# Tuning an antibody against a Streptomyces lipoyl domain

The target is a lipoyl domain-containing protein from Streptomyces, possibly just one domain of it: MTDVAVEVLLPKIGLTMQEGTIDEWLVPTGGAVAEGDALLRLATDKVDVDVEAEAAGRLHPVVPTGTTLPAGALIGWLLAEGEQPPDPAGTPMPAGSGS

The starting binder is an antibody Fv, made of a heavy and a light variable domain: VH: DVQLQESGPSLVKPSQTLSLTCSVTGDSVSSGFWSWIRKFPGNRLEYMGYVKPGGRSKYNPSLKSRISITRDTSKNQYYLDLNSVTTEDTATYYCANGNLAYWGQGTLVTVSA VL: DIVLTQSPATLSVTPGNSVSLSCRASQSIEYVLHWYQQKSHESPRLLIKYASELESGIPSRFSGSGSGTDFTLSINSVETEDFGMYFCQQDEKSPPTFGGGTKLEIK

Modelled complex:
């Protein structure tokens, strides 16, 4: 199958959510997940929510925990084995792929 | 511009509760995470814990039931209470935002009889 | 807890020379390692996030590299304003932990 990096976007929880705060990743960086595995804990003003992975892959976070971002913001990638994350503008990668 | 400022006593007696306030300007304590960190003599830093949106808190297990971090959104402040202090709690205490990008100037608290 | 070991403890340098500071983790933290500067009587200042990502407003003479367990902060052509303490910090594994620091001082 196609080994294409999958975006992890900050999900919109409920009708009126505008932003969320990344509490923790429930998978180690570089760790493999399957679709439906618990991936991250998102904090909202009412409750903490465990968010599931929408695809299989290896986790590559791009935003530190404790960061507050709007719904839809890019927060990470799910990568195939050996795949490098796409080079988003202004975000350097640990493998020296960005600058 | 987010700014954080610690305030509270500089001297606390053993067995008492250390209570500090962080005043925040340029952002609202009602959203995001708000943290406490301390630096011991000898430059060892320890992450203490944080308060989340909605007022839920999470703590470093090393501090267990001694620590409480709370907030008052109407004053745009959040607080540290550390119970049953000993001289080993002497440190400079910092408040910081959730991803530790913005820190206060720190306040030295000495625990001494 | 993940232990971060910084070396050297003190580094004396003449302004204009370049230096490298080491941080080693007790187990792999991938790239989830951040660098802070703290000058006397100041709050810590974030320099580098994710091992190599320069924080906005930080001079380009600062750079970071490494992954896994071995990380380096480099300062190309040290300026007098750069003297102070440098800490690494990880948040791959809870709780977040800090290294013991490297003091950069004038030779």

Binder residues carry the prefix H: or L: and are numbered sequentially along each chain, while target residues have no prefix. Every structure here is computed, and every effect on binding is a model's judgment of the interface rather than a measurement.

One side of the site is acidic, with D23, E24 and D48 facing H:K52, H:R56 and H:K58, and H:F33 lying nearby across T21 to D23. The other side, made of T29 and the stretch from H60 to T65, meets the light chain. Each variant is built on the best design so far, the parent sequence, and compared with it.

Variant 1. Here is the binder carrying L:Y31->L, which is predicted to fall far short of the parent sequence. In CDR-L1, the tyrosine rests against T29 and H60 and hydrogen bonds to H60 and the backbone of P61. With leucine, the complex has no reliable pose. Losing both the aromatic ring and its hydroxyl is a likely cause.

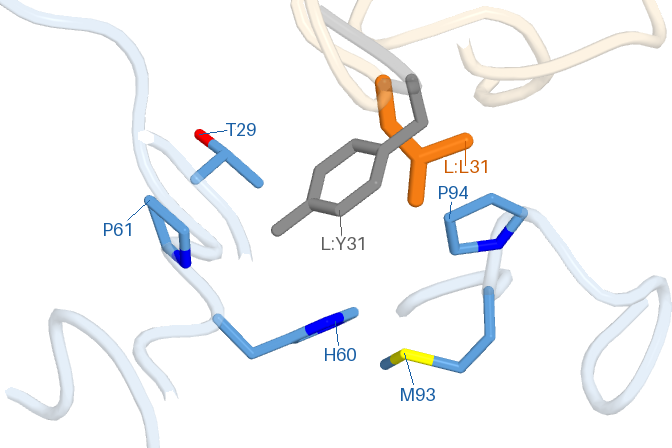
L:Y31->L overlaid on the parent's pose near T29, H60 and P61, with the old side chain in gray, the new one in orange and target residues in blue. These views use one predicted model apiece and draw its polar contacts as dashes; the description keeps to bonds found in a majority of the models.

Variant 2. Swapped into the parent sequence, H:S57->T and L:P96->L boost predicted binding. Neither position, in CDR-H2 and CDR-L3 respectively, keeps steady contact with the target before or after. Elsewhere, L:D91 gains a hydrogen bond to the T65 backbone, and H:K58 no longer sits close to the like-charged R41. The benefit may therefore be indirect, and it cannot be assigned to either mutation alone. Both are carried forward.

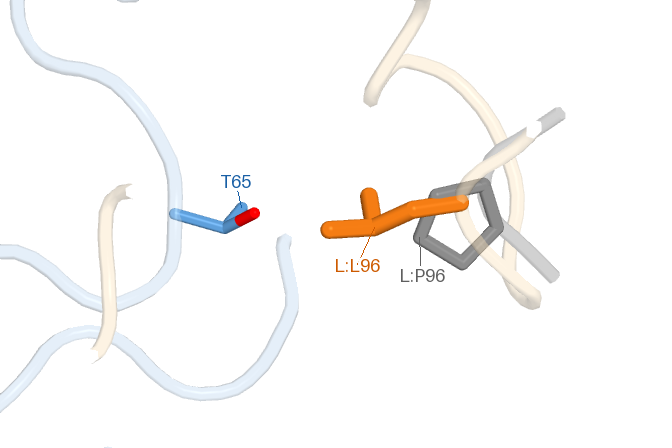
L:P96->L, drawn with T65 of the target.

Variant 3. As long as H:F33->D and H:N99->H are included, the binder is expected to trail the parent sequence badly. H:F33 in CDR-H1 covers T21, I22, D23, A43 and G66, while H:N99 in CDR-H3 hydrogen bonds to T67 and the G66 backbone. The variant cannot be placed with confidence. Aspartate removes the ring and brings negative charge near D23, a plausible problem, although the histidine may also contribute.

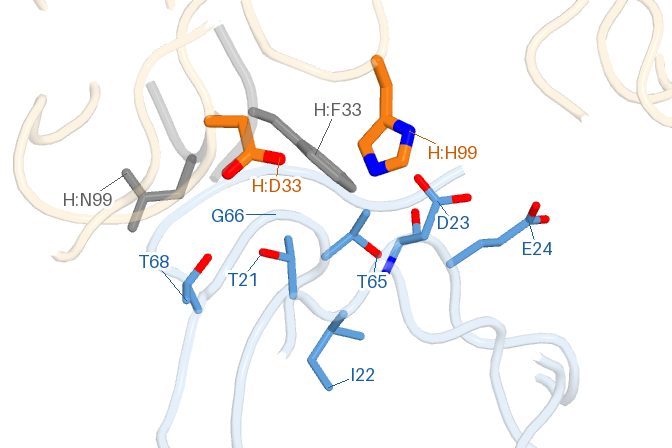
H:F33->D and H:N99->H, with T21 to E24, T65 and G66.

Variant 4. The mutation is L:Y50->W. Predicted verdict: a loss. This CDR-L2 tyrosine lies along V62, V63 and P64 and hydrogen bonds to the V63 backbone. Tryptophan keeps that packing, reaches P61 and bonds to the V62 backbone instead, while H:R56 adds packing against D48. These contacts do not explain the loss, though the larger double ring may fit less comfortably.

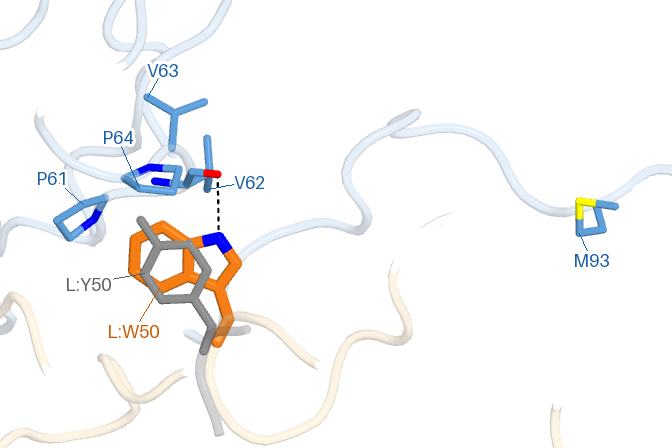
L:Y50->W beside P61, V62, V63 and P64.

Variant 5. With L:Y31->E, predicted binding weakens sharply. The parent's tyrosine leans on T29 and H60 and bonds to the P61 backbone, but glutamate yields no dependable pose. It has no flat ring and ordinarily cannot donate a hydrogen bond to a backbone carbonyl, so polarity alone seems a poor substitute.

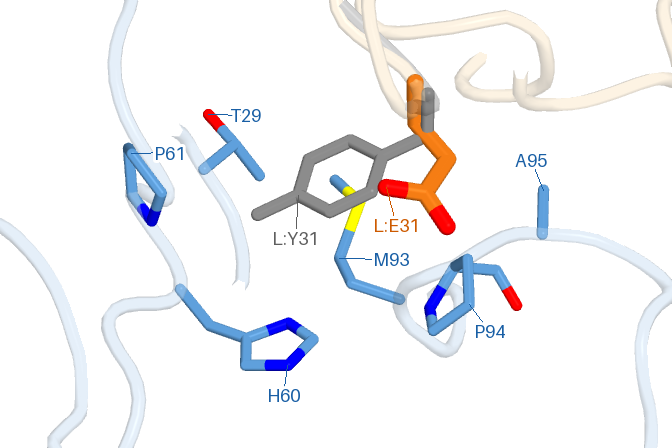
L:Y31->E overlaid on the parent's pose near T29, H60 and P61.

Variant 6. Due to H:P53->N and L:Y31->F, the modelled interaction is severely undermined. In CDR-H2, H:P53 touches T44 and D45, whereas asparagine touches A43 and T44. Phenylalanine still meets T29, H60 and P61 but lacks the hydroxyl that bonds to the P61 backbone. The pose shifts, H:F33 loses I22 and A43, and H:N99 loses its backbone bond to G66. This pair alone cannot tell us how to divide the blame.

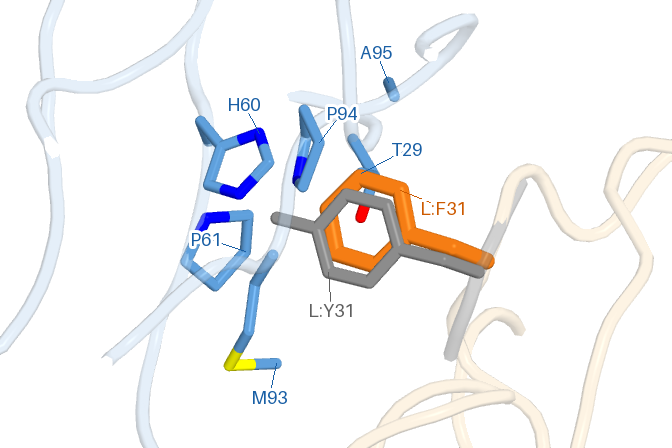
L:Y31->F beside T29, H60 and P61.

Variant 7. Next is the binder carrying H:G98->I, which greatly underperforms the parent sequence in predicted binding. This CDR-H3 glycine only grazes T65 and G66, yet isoleucine leaves the pose uncertain. A position with little contact is not necessarily spare room: the lack of a side chain may be what lets the loop approach the target.

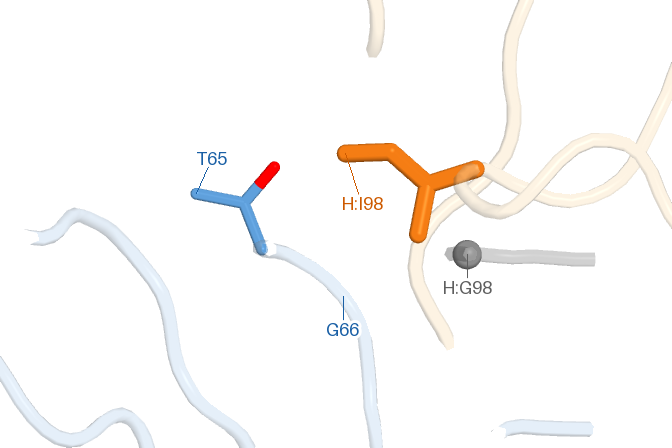
H:G98->I next to T65 and G66.

Variant 8. Introduced together, H:S31->Y and H:F33->W strongly impair computed binding. In the parent's CDR-H1, the serine just brushes E19 and the phenylalanine sits on the patch around T21 and A43. No trustworthy pose emerges once both are enlarged. Crowding is a reasonable guess, but it could arise at either position.

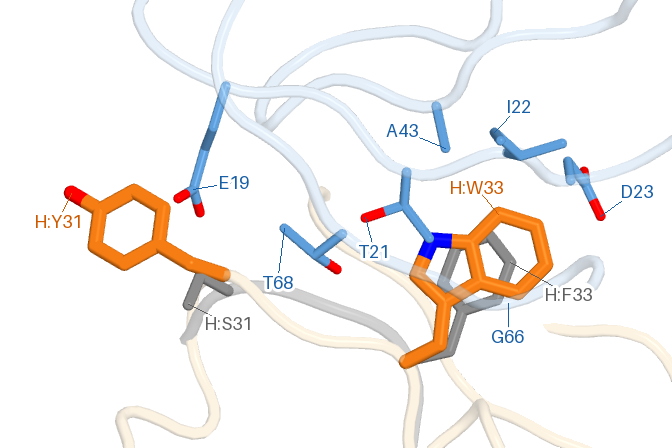
H:S31->Y and H:F33->W overlaid on the parent's pose, with E19, T21, D23 and A43.

Variant 9. When H:R56->N and L:D91->I are included, the binder is predicted to lag far behind the parent sequence. The CDR-H2 arginine forms a salt bridge with D48, lies against V47 and hydrogen bonds to the backbones of T44 and K46. The CDR-L3 aspartate hydrogen bonds to T65. The variant has no convincing pose, perhaps because asparagine lacks arginine's reach and charge, because isoleucine's side chain cannot hydrogen bond, or both.

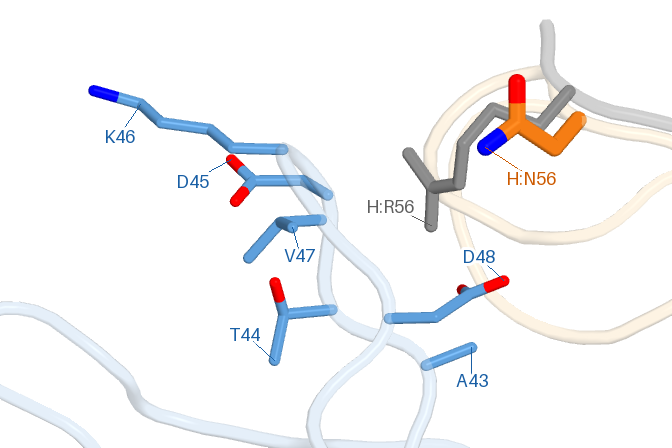
H:R56->N overlaid on the parent's pose, alongside A43 to D48.

Variant 10. Now H:P53->N is tried alone. Computed verdict: a loss. Asparagine keeps proline's contacts with T44 and D45 and adds A43. As in variant 6, however, H:F33 loses I22 and A43, and H:N99 loses its backbone bond to G66. Proline's rigidity may help hold these neighbors in place. The drop is smaller than in variant 6, suggesting that removing the L:Y31 hydroxyl adds to the damage there.

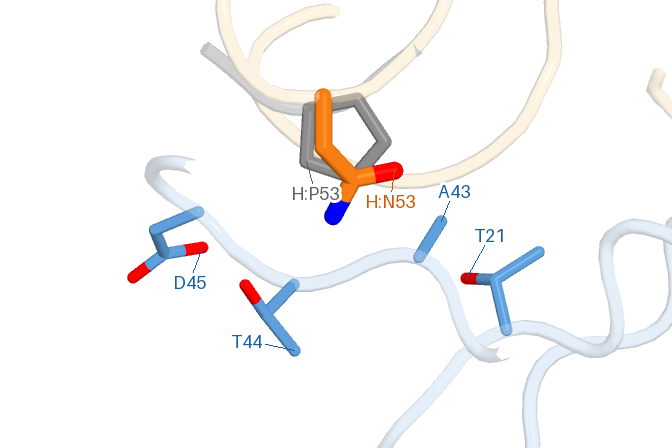
H:P53->N among T21, A43, T44 and D45.

Variant 11. With H:S31->A and H:K58->I, predicted binding falls steeply. The serine makes only glancing contact with E19, while the CDR-H2 lysine forms a salt bridge with E24. The variant cannot be positioned reliably. Losing the charge pair is the more obvious suspect, though the two mutations are not separated.

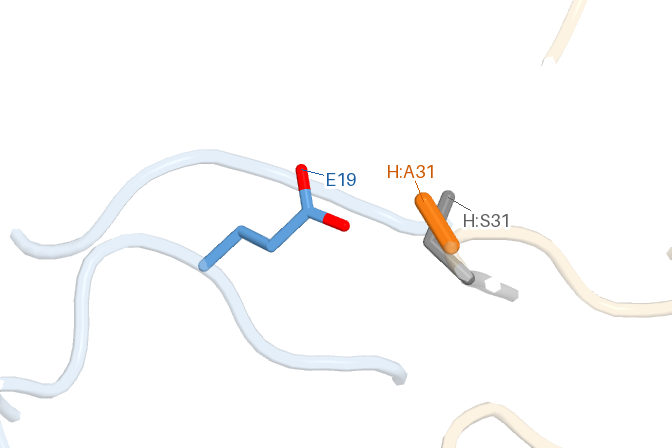
H:S31->A overlaid on the parent's pose near E19.

Variant 12. Due to H:G98->L, the computed interaction is heavily weakened. Glycine's light touch on T65 and G66 again gives way to an uncertain pose. Leucine branches farther from the backbone than isoleucine, yet it also fails. That points to bulk itself, or to a backbone shape that glycine adopts more easily.

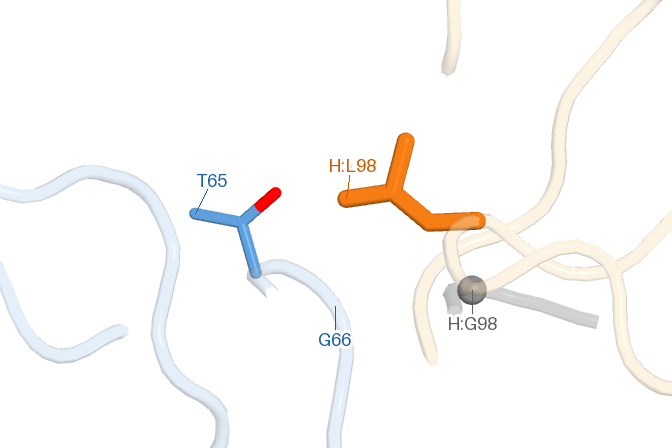
H:G98->L next to T65 and G66.

Variant 13. This binder carries H:G32->F and H:R56->Y, and is predicted to bind far less well than the parent sequence. The CDR-H1 glycine skims T21 and T68, and the arginine holds T44, K46, V47 and D48. No clear pose survives the pair. Phenylalanine may crowd a close approach, while tyrosine cannot replace the salt bridge to D48.

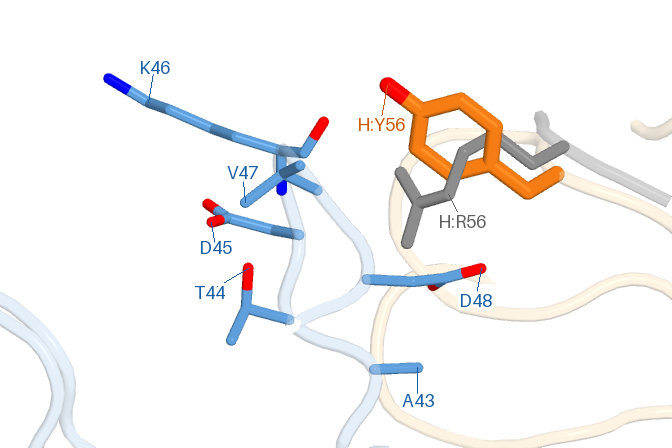
H:R56->Y overlaid on the parent's pose, alongside A43 to D48.

Variant 14. Placed in the parent sequence, H:F33->R and H:N99->D greatly reduce predicted binding. The parent's ring packing around T21 and its bonds to G66 and T67 give way to an unresolved pose. Arginine could in principle pair with D23, but it may cover this patch poorly. Aspartate keeps asparagine's shape while trading a hydrogen bond donor for a charge. Either could be responsible.

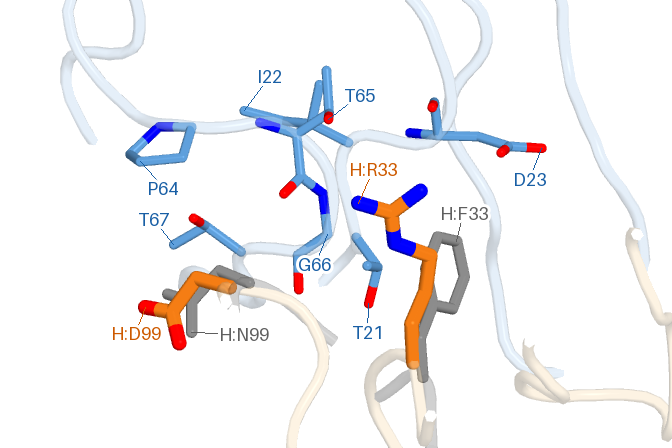
H:F33->R and H:N99->D overlaid on the parent's pose, with T21, D23, G66 and T67.

Variant 15. As long as L:Y50->F is included, the binder is expected to outbind the parent sequence by a wide margin. Removing the hydroxyl gives up the hydrogen bond to the V63 backbone, but the ring now covers P61 as well as V62, V63 and P64. L:H34 and L:K49 also settle against P64, and L:D91 against T65. This proline and valine surface apparently suits a compact, nonpolar ring that lets its neighbors draw closer. The mutation joins the parent sequence.

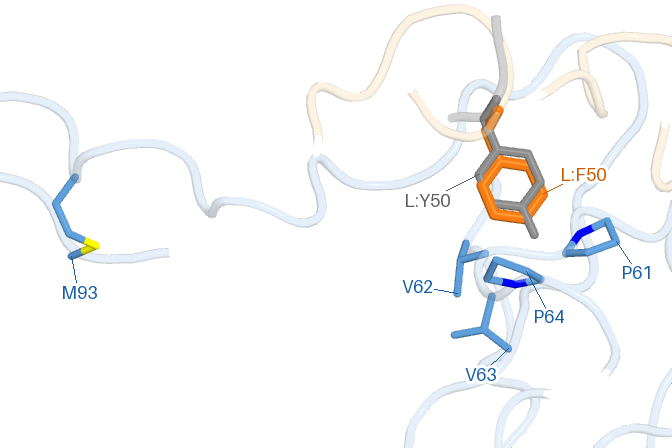
L:Y50->F beside P61, V62, V63 and P64.

Variant 16. The mutation is L:K49->Y. Predicted verdict: a loss. This framework lysine rests on P64, whereas tyrosine turns to P92 and M93 near the target's C-terminus and bonds to the M93 backbone. H:N99, H:Y102 and L:L46 also pick up contacts with that tail. Meanwhile L:H34 loses P64, and L:D91 loses its packing and backbone bond with T65. The tail contacts seem poor compensation for a looser hold on the main site.

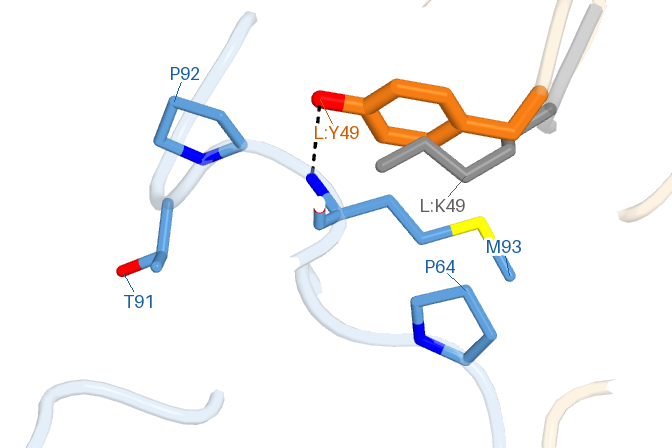
L:K49->Y with P64, T91, P92 and M93.

Variant 17. With H:F33->R and L:F50->W, modelled binding weakens drastically. Arginine forms a salt bridge with D23 and bonds to its backbone, but gives up the ring's packing on T21, I22 and A43. H:N99 also loses G66, and H:P53 trades D45 for T21. Tryptophan touches the same P61 to P64 stretch as phenylalanine, though variant 4 suggests it carries a cost of its own. The new salt bridge does not rescue the pair.

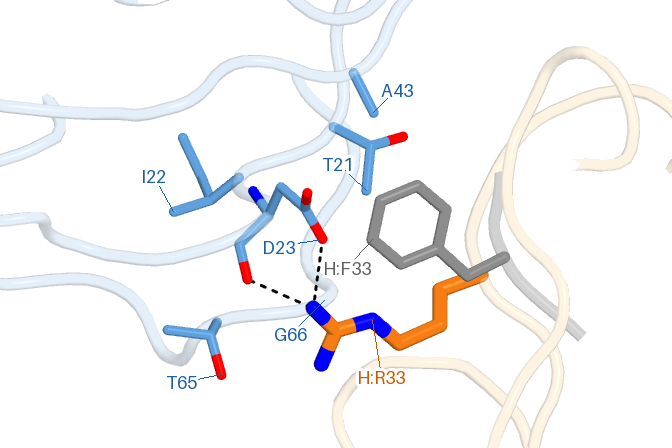
H:F33->R among T21, I22, D23, A43 and G66.

Variant 18. Due to H:G98->N and L:H34->V, the predicted interaction is badly undermined. Asparagine presses on G66, which glycine only grazes, and valine in CDR-L1 loses histidine's contact with P64. The pose shifts, separating H:N99 from G66 and H:P53 from D45. This fits the idea that H:G98 leaves little room for a side chain, although the valine may share the blame.

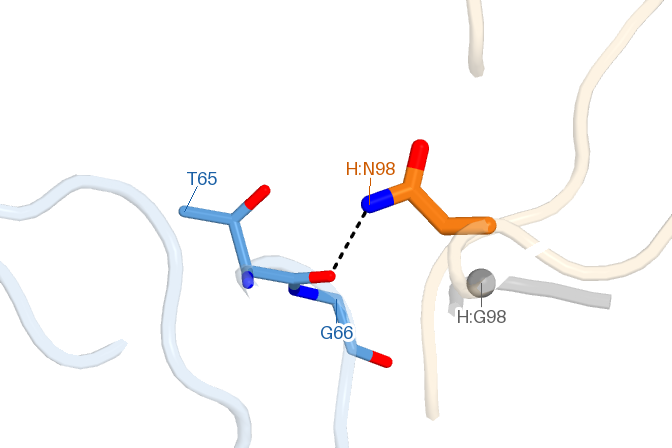
H:G98->N next to T65 and G66.

The best design overall is variant 15, which combines H:S57->T, L:P96->L and L:Y50->F. Its interface is confidently modelled, and it is predicted to bind far better than the starting antibody.

Its sequence is: VH: DVQLQESGPSLVKPSQTLSLTCSVTGDSVSSGFWSWIRKFPGNRLEYMGYVKPGGRTKYNPSLKSRISITRDTSKNQYYLDLNSVTTEDTATYYCANGNLAYWGQGTLVTVSA VL: DIVLTQSPATLSVTPGNSVSLSCRASQSIEYVLHWYQQKSHESPRLLIKFASELESGIPSRFSGSGSGTDFTLSINSVETEDFGMYFCQQDEKSPLTFGGGTKLEIK

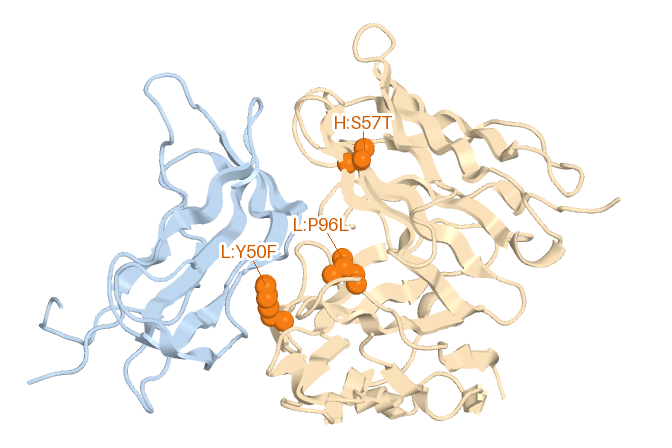
The final complex, with the target in pale blue, the binder in pale orange and the side chains that differ from the start as orange spheres.

What does this target want from a binder? On the acidic side, the predictions favor keeping long, positive side chains: H:K52 for D23 and D48, H:R56 for D48 and the nearby backbone, and H:K58 for E24. Beside them, H:Y50 hydrogen bonds to D23, H:F33 supplies a flat ring, H:P53 a rigid turn, and H:G98 and H:N99 a close approach to G66 and T67. Of these, only H:P53 and H:G98 are tested alone, so the case for the others rests on paired mutations or modelled contacts.

On the light chain, the predictions favor tyrosine at L:31, where both ring and hydroxyl appear useful, and phenylalanine at L:50, against the nonpolar stretch from P61 to P64. L:H34 and L:K49 flank P64, while L:D91 and L:E92 hydrogen bond to T65 and T29 respectively. H:T57 and L:L96 are favored as a pair, despite making no steady contact.

The same predictions argue against bulk at H:98, tryptophan at L:50, combinations that replace H:F33 or strip positive charge from CDR-H2, and reaching for the target's tail at the expense of P64 and T65.